Side-chain replacements in a nanobody designed against corrinoid adenosyltransferase

A helix-borne phenylalanine, with small glycines on the next turn, distinguished the site addressed on this corrinoid adenosyltransferase from Pseudomonadota. Every structure and binding outcome described here came from prediction, and nothing was measured.

Target sequence: MGNRLSKLTTRTGDAGETGIAGNRRLSKFHPRIQAIGDVDELNCCVGVLRSHPLPAPLQPVLERIQQELFNLGGELAMPECHLINAEHVDALEAETDRFNASLPPLKDFVLPGGGAAAAAAHMARAVCRRAERSVWAAHAEEALRPALAQYLNRLSDLMFVFCRLLAREAAHDEVLWNKPAAPGSGHPATDGEQGE

Starting nanobody: EVQLVESGGGLVQPGGSLRLSCAASGGTSGIIIIGWFRQAPGKEREFVAAINRVSRTTAYADSVKGRFTISADNSKNTAYLQMNSLKPEDTAVYYCAKIDGFRDSDWGQGTLVTVSS

Backbone model:
Amino acid sequence: MGNRLSKLTTRTGDAGETGIAGNRRLSKFHPRIQAIGDVDELNCCVGVLRSHPLPAPLQPVLERIQQELFNLGGELAMPECHLINAEHVDALEAETDRFNASLPPLKDFVLPGGGAAAAAAHMARAVCRRAERSVWAAHAEEALRPALAQYLNRLSDLMFVFCRLLAREAAHDEVLWNKPAAPGSGHPATDGEQGE
Amino acid sequence: EVQLVESGGGLVQPGGSLRLSCAASGGTSGIIIIGWFRQAPGKEREFVAAINRVSRTTAYADSVKGRFTISADNSKNTAYLQMNSLKPEDTAVYYCAKIDGFRDSDWGQGTLVTVSS
């Protein structure tokens, strides 16, 4: 069995290469390896987002997304393993529509800050957009199924909707805490920052 | 340290069935996607089926769709490959391994499946 599962540090990557399923070894600069790494980072960003207090409906959606991102990474490592399909892409579209329906139809108010949860959602959105670019770069080298990039594209839309929801919640909490206790205390004086 | 051990291989007639098991031991919390692979004599190792143990998402090679079913029992840390309607071309050594893009896969000894009249 050699050094199968013998220890965490194997040193097989010290020459600037790494293996993927099917015994293929690729440069660590290979676009597919870059895409795998970016999707992993995205999943970590979703994990950071989930560590914040969130409205209850968001947690099961984010849990499912983390499983799907792991599947996406697995398919990048083994393209024959079709783990991301049209139904997963369609589900992201449906969740985006569902959560967006609870937001104002126009961007007609500006929340003062993002808050920690909204900032984490913005990071996930930005990293998701980079992961999508990396999947396209990998596709240009060796073709991949369209669902992979489509999933990431739709996921960035959902993250933007979550950014809006979470920023709105932070402004609501801030408004409640700054309610005047006596005459002369004004909301604009204590909450005066506006997002641009 | 995680170990994946294959079992359930044997000799079976064409049209018969077998169920393979992939038992995981050790620190198994990081094993989410388990795949089955096979290697016939003189051939390259090929993908057969995979399952995400948490989401239950599955994938199959075209050559086995409709005949093979992958499943997982998380309480036993075991994945199964139910192989029905077996054909001589399914003869191979079958391996299980985690599918993850961050580390080299280590292959076990596998379990031999022979489909012969």

Numbering runs sequentially along each chain and follows no antibody scheme. In the starting model, binder I32 and I33 in CDR1 lay against that phenylalanine, target F70. CDR2 met target Q67, N71 and C81 to L83, while framework F37 and F47 covered target M78. CDR3 reached target I36, D40 and R25.

1. G101P+S105L, both in CDR3, was predicted to strengthen binding. Binder G101 had only grazed target I36 and A77, whereas proline rested on target F70 and G73. Leucine gave position 105, previously without a steady partner, a nonpolar contact with target A21. Added packing and a stiffer loop were plausible causes, although this step did not separate the replacements. Both were carried forward.

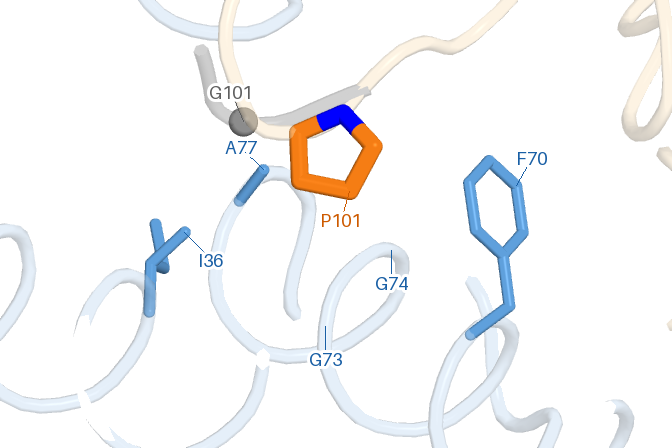
G101P near target I36, F70, G73, G74 and A77, with the old side chain in gray, the new one in orange and target residues in blue. In every panel, a dashed line is a polar contact in that particular model; the discussion ignores those that don't recur across predictions.

2. V54Y in CDR2 gave a better predicted binder and was retained. Valine and tyrosine both lay against target Q67. The broad ring may have covered more of the glutamine side chain, but no new partner appeared to explain the gain.

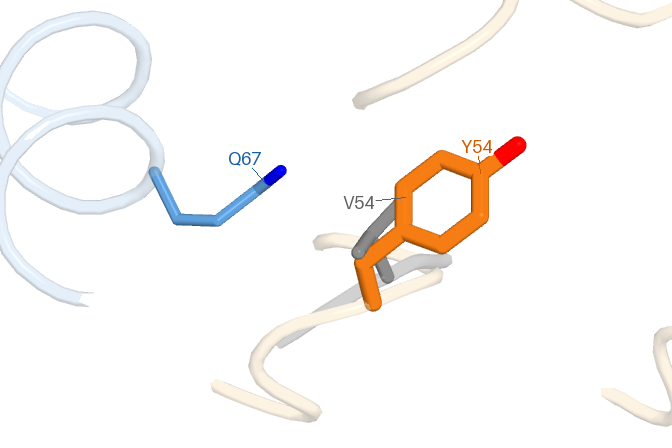
V54Y beside target Q67.

3. Y54V+L105S, restoring two starting residues, was predicted to weaken binding and was dropped. Valine still met target Q67, but serine scarcely reached target A21. A hydrogen bond from binder D104 to the backbone of target G19 returned without compensating. Because undoing step 2 could alone account for the loss, the cost of removing leucine remained uncertain.

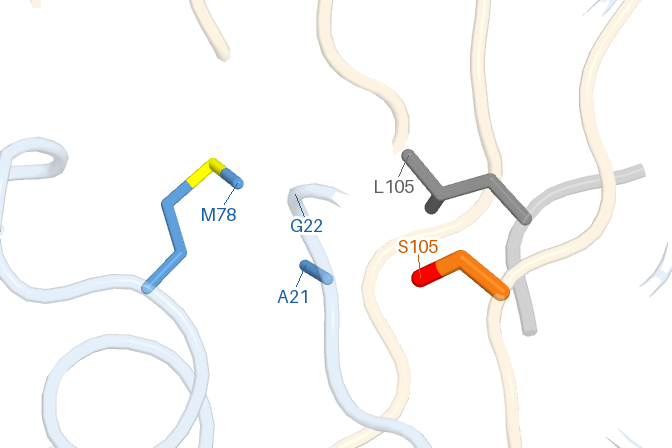
L105S with target A21, G22 and M78.

4. I33M in CDR1 was predicted to be deleterious. Methionine kept the contact with target F70 and extended to target N71 and L83, so lost contacts did not explain the result. A flexible chain may have been costlier to hold in place than the branched isoleucine, which stayed.

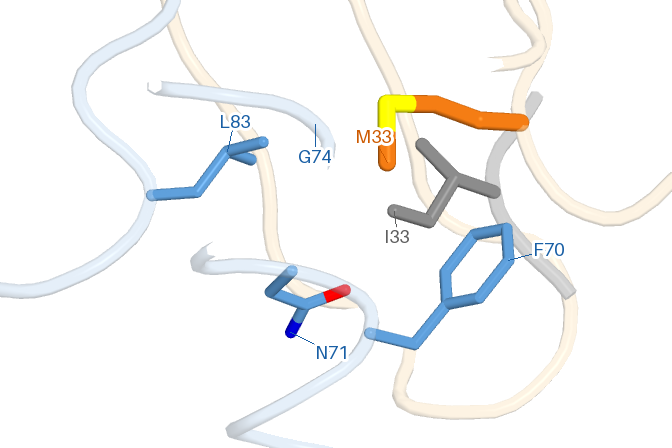
I33M among target F70, N71, G74 and L83.

5. F102Y+L105N in CDR3 was predicted to be neutral and was not adopted. Tyrosine preserved the phenylalanine's contacts with target I36 and D40 and added target F70. Asparagine, like leucine, lay against target A21, suggesting that a polar side chain of similar size could serve there.

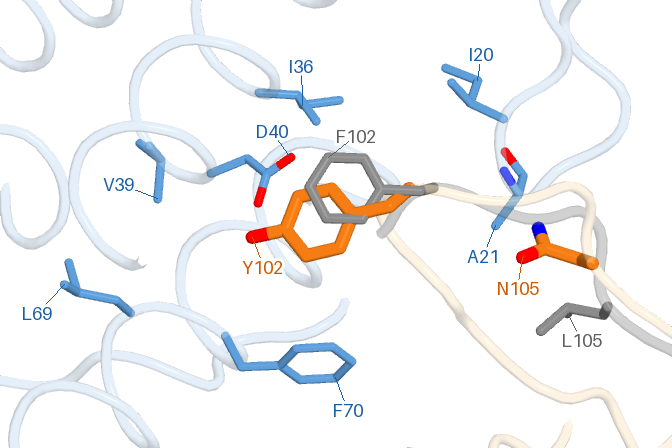
F102Y+L105N with nearby target residues, including A21, I36, D40 and F70.

6. With T57W+D104M, in CDR2 and CDR3, the nanobody was expected to be a much weaker binder. Binder T57 had rested on target L83, and binder D104 had formed a salt bridge with target R25. The variant could not be placed reliably, so its contacts were unknown, and it was discarded. Tryptophan's bulk, the lost charge pair or both may have been responsible.

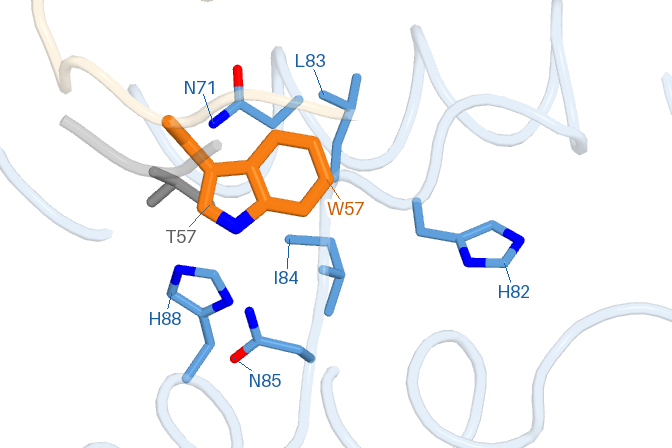
T57W in the vicinity of target N71, H82, L83 and H88.

7. F102I left predicted binding about the same. Isoleucine remained against target D40 but no longer reached target I36, implying that neither the aromatic ring nor that hydrophobic contact was essential. The best design so far kept F102.

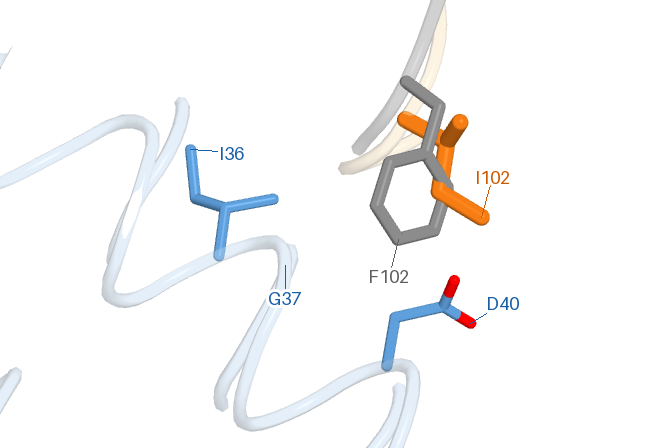
F102I beside target I36, G37 and D40.

8. T58N in CDR2 was predicted neither to stabilize nor to destabilize the complex. Both side chains only brushed target H82 and L83, consistent with a peripheral position. Binder I33 picked up a contact with target L83 without evident benefit, and threonine was retained.

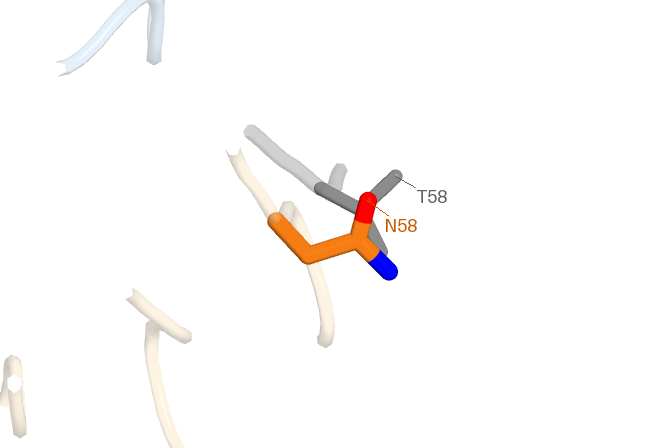
T58N, with no target residue near enough to be drawn.

9. I33H+T57I, spanning CDR1 and CDR2, produced a far poorer predicted binder and was rejected. The original residues had touched target F70 and L83, respectively, but the variant had no dependable modelled arrangement. Polar histidine may have suited the phenylalanine poorly, or isoleucine may have disturbed the threonine's setting. The effects could not be separated.

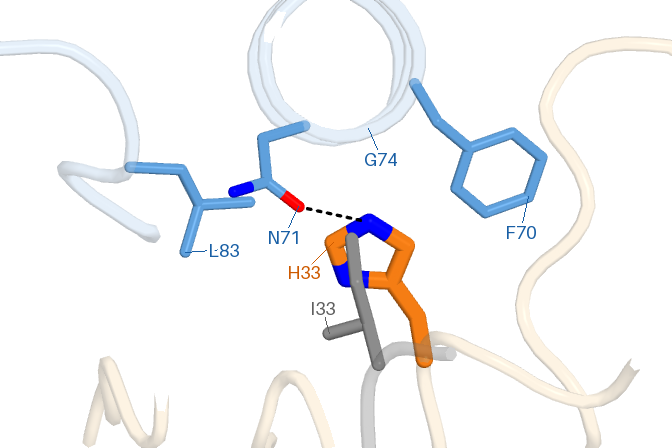
I33H with target F70, N71, G74 and L83.

10. A59Y in CDR2 was predicted to destabilize the complex severely. Alanine had nestled against the target loop at C81, H82 and L83, and no trustworthy placement emerged with tyrosine. A space that fitted a methyl group probably could not accept an aromatic ring, and alanine stayed.

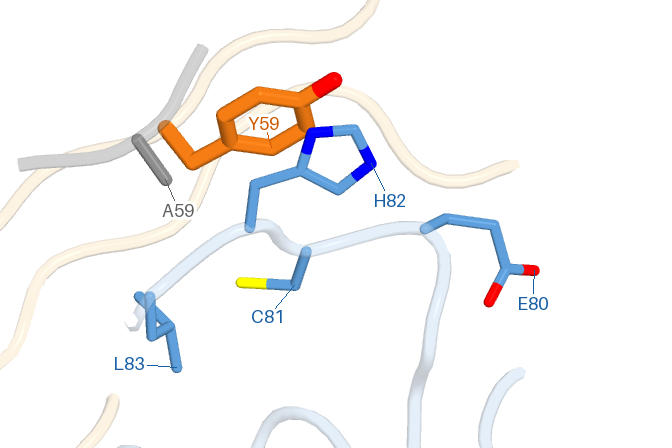
A59Y beside target E80, C81, H82 and L83.

11. P101G+L105S, the reverse of step 1, was expected to yield a weaker binder and was set aside. Glycine gave up the packing against target F70 and G73, and serine made only a glancing contact with target A21. Binder I99 gained a contact with target G74, which did not offset the loss. The proline and leucine pair thus still appeared useful with binder Y54 present.

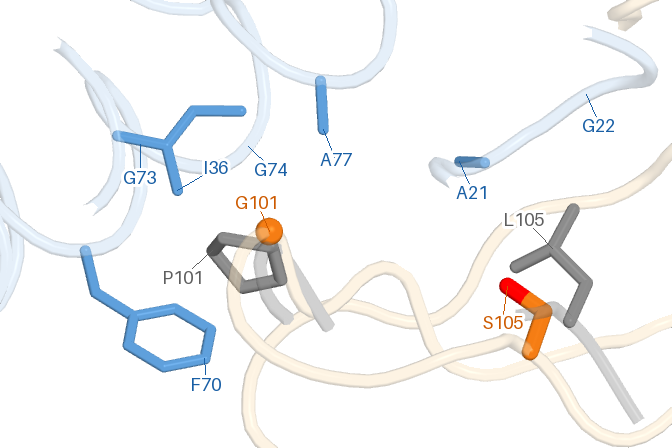
P101G+L105S with nearby target residues, including A21, F70, G73 and G74.

12. T57M+L105F was predicted to be strongly deleterious and was not kept. Methionine retained the contact with target L83 and reached target H88, while phenylalanine stayed on target A21. Binder F102 also gained target F70, and binder D104 formed hydrogen bonds to target T12 and the G19 backbone. These added contacts did not explain the loss, although either larger side chain might have strained the fit.

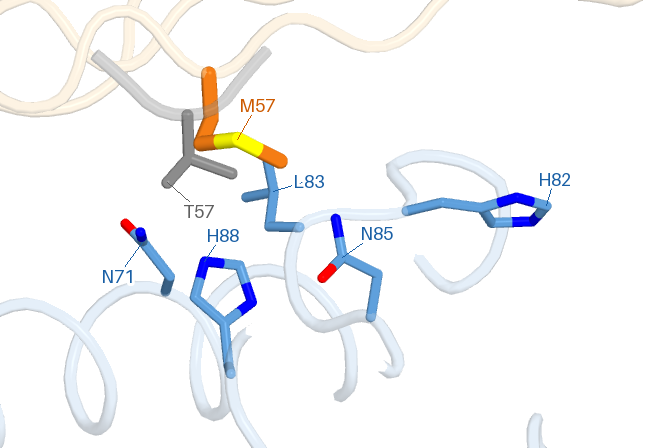
T57M among target N71, H82, L83, N85 and H88.

13. F102Y alone made no appreciable difference to predicted binding. The ring still lay against target I36 and D40, and tyrosine added a hydrogen bond to D40. That bond may merely have repaid the cost of removing water from the polar groups. The best design so far was unchanged.

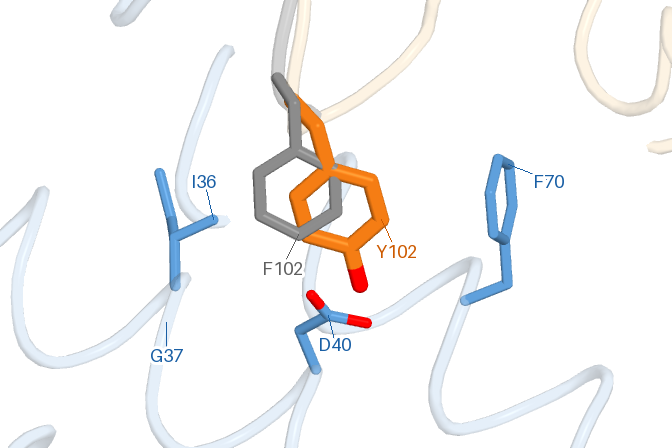
F102Y near target I36, G37, D40 and F70.

14. F102R+D104P in CDR3 was predicted to be beneficial, and both replacements were carried forward. Arginine lost the contact with target I36 but lay along target D40 and formed a salt bridge with it. Proline exchanged the aspartate's salt bridge to target R25 for packing against target G19. Charge complementarity at D40, a more constrained loop or both could have supplied the gain, as neither replacement was tested alone.

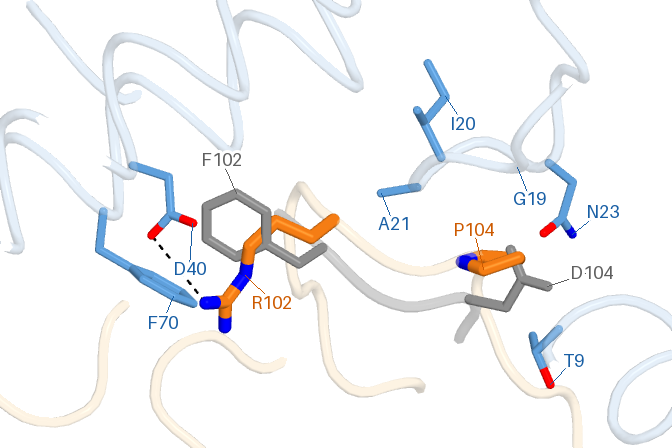
F102R+D104P with nearby target residues, including G19, I20, A21 and D40.

15. G30S in CDR1 gave an equivalent predicted binder and was not adopted. Neither residue made a lasting contact with the target, so the added hydroxyl apparently had no partner there.

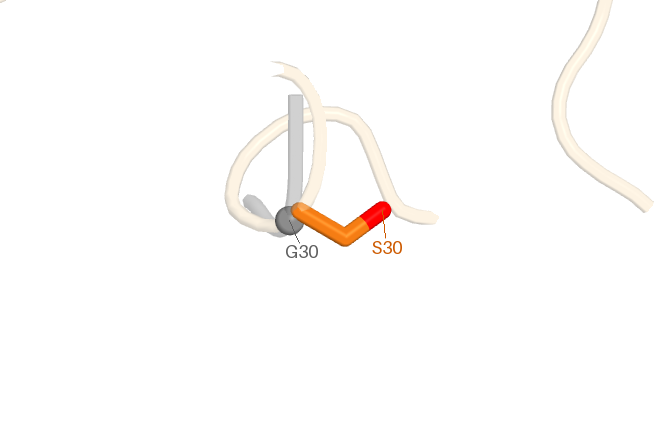
G30S, with no target residue close enough to be shown.

16. P101G on its own was predicted to weaken binding, and proline was kept. Proline had covered target F70, G73 and G74, whereas glycine only skimmed the surface. Binder I33 and I99 gained contacts with target L83 and G74, respectively, but the backbone hydrogen bond between binder R103 and target A21 disappeared. Proline therefore probably both filled the space over the target's glycines and held CDR3 in shape.

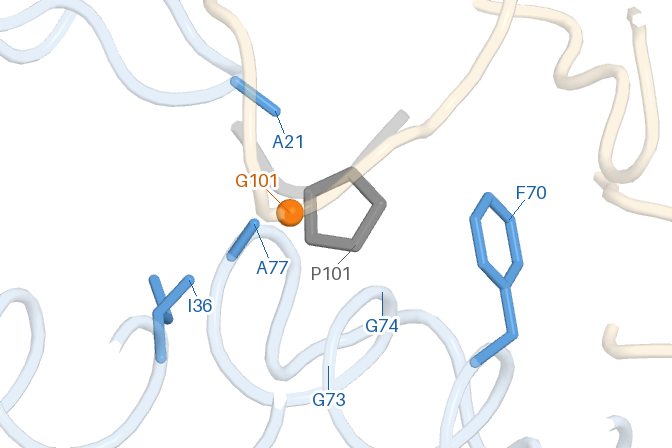
P101G near target A21, I36, F70, G73, G74 and A77.

The best design overall arose in step 14 and carried V54Y+G101P+F102R+D104P+S105L. It was expected to be a far stronger binder than the starting nanobody, and its interface was modelled with confidence.

Final nanobody: EVQLVESGGGLVQPGGSLRLSCAASGGTSGIIIIGWFRQAPGKEREFVAAINRYSRTTAYADSVKGRFTISADNSKNTAYLQMNSLKPEDTAVYYCAKIDPRRPLDWGQGTLVTVSS

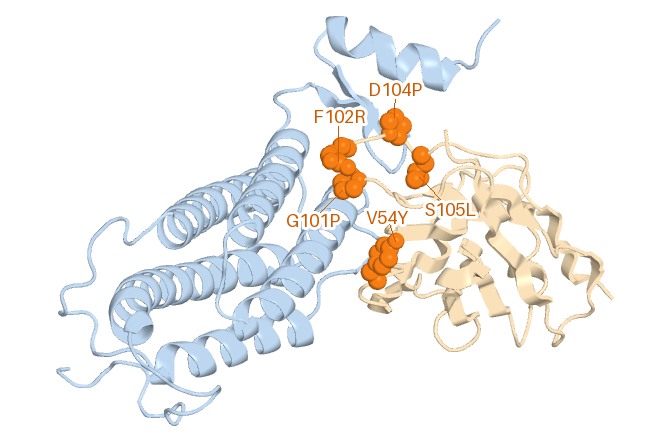
The whole final complex, with the target in pale blue, the binder in pale orange and side chains that differ from the start as orange spheres.

The predictions favored compact nonpolar cover for the target helix around F70, supplied by binder I32, I33 and P101. They also favored tyrosine over valine at binder position 54 against target Q67. Binder N52, hydrogen-bonded to target Q67 and N71, and framework F37 and F47, over target M78, contributed contacts but were never varied. In CDR3, the favored combination was R102 facing target D40 together with P104 against target G19, while exchanges among uncharged residues at 102 changed little. A medium-sized side chain at binder position 105, such as leucine, appeared to suit target A21.

The predictions disfavored glycine at binder position 101, methionine at 33 and especially a bulky ring at 59, where alanine fitted closely against the target loop. Threonine seemed the safest choice at 57, since every larger residue there accompanied a large predicted loss, although always alongside another replacement. Extra contacts alone were no sign of a better predicted binder.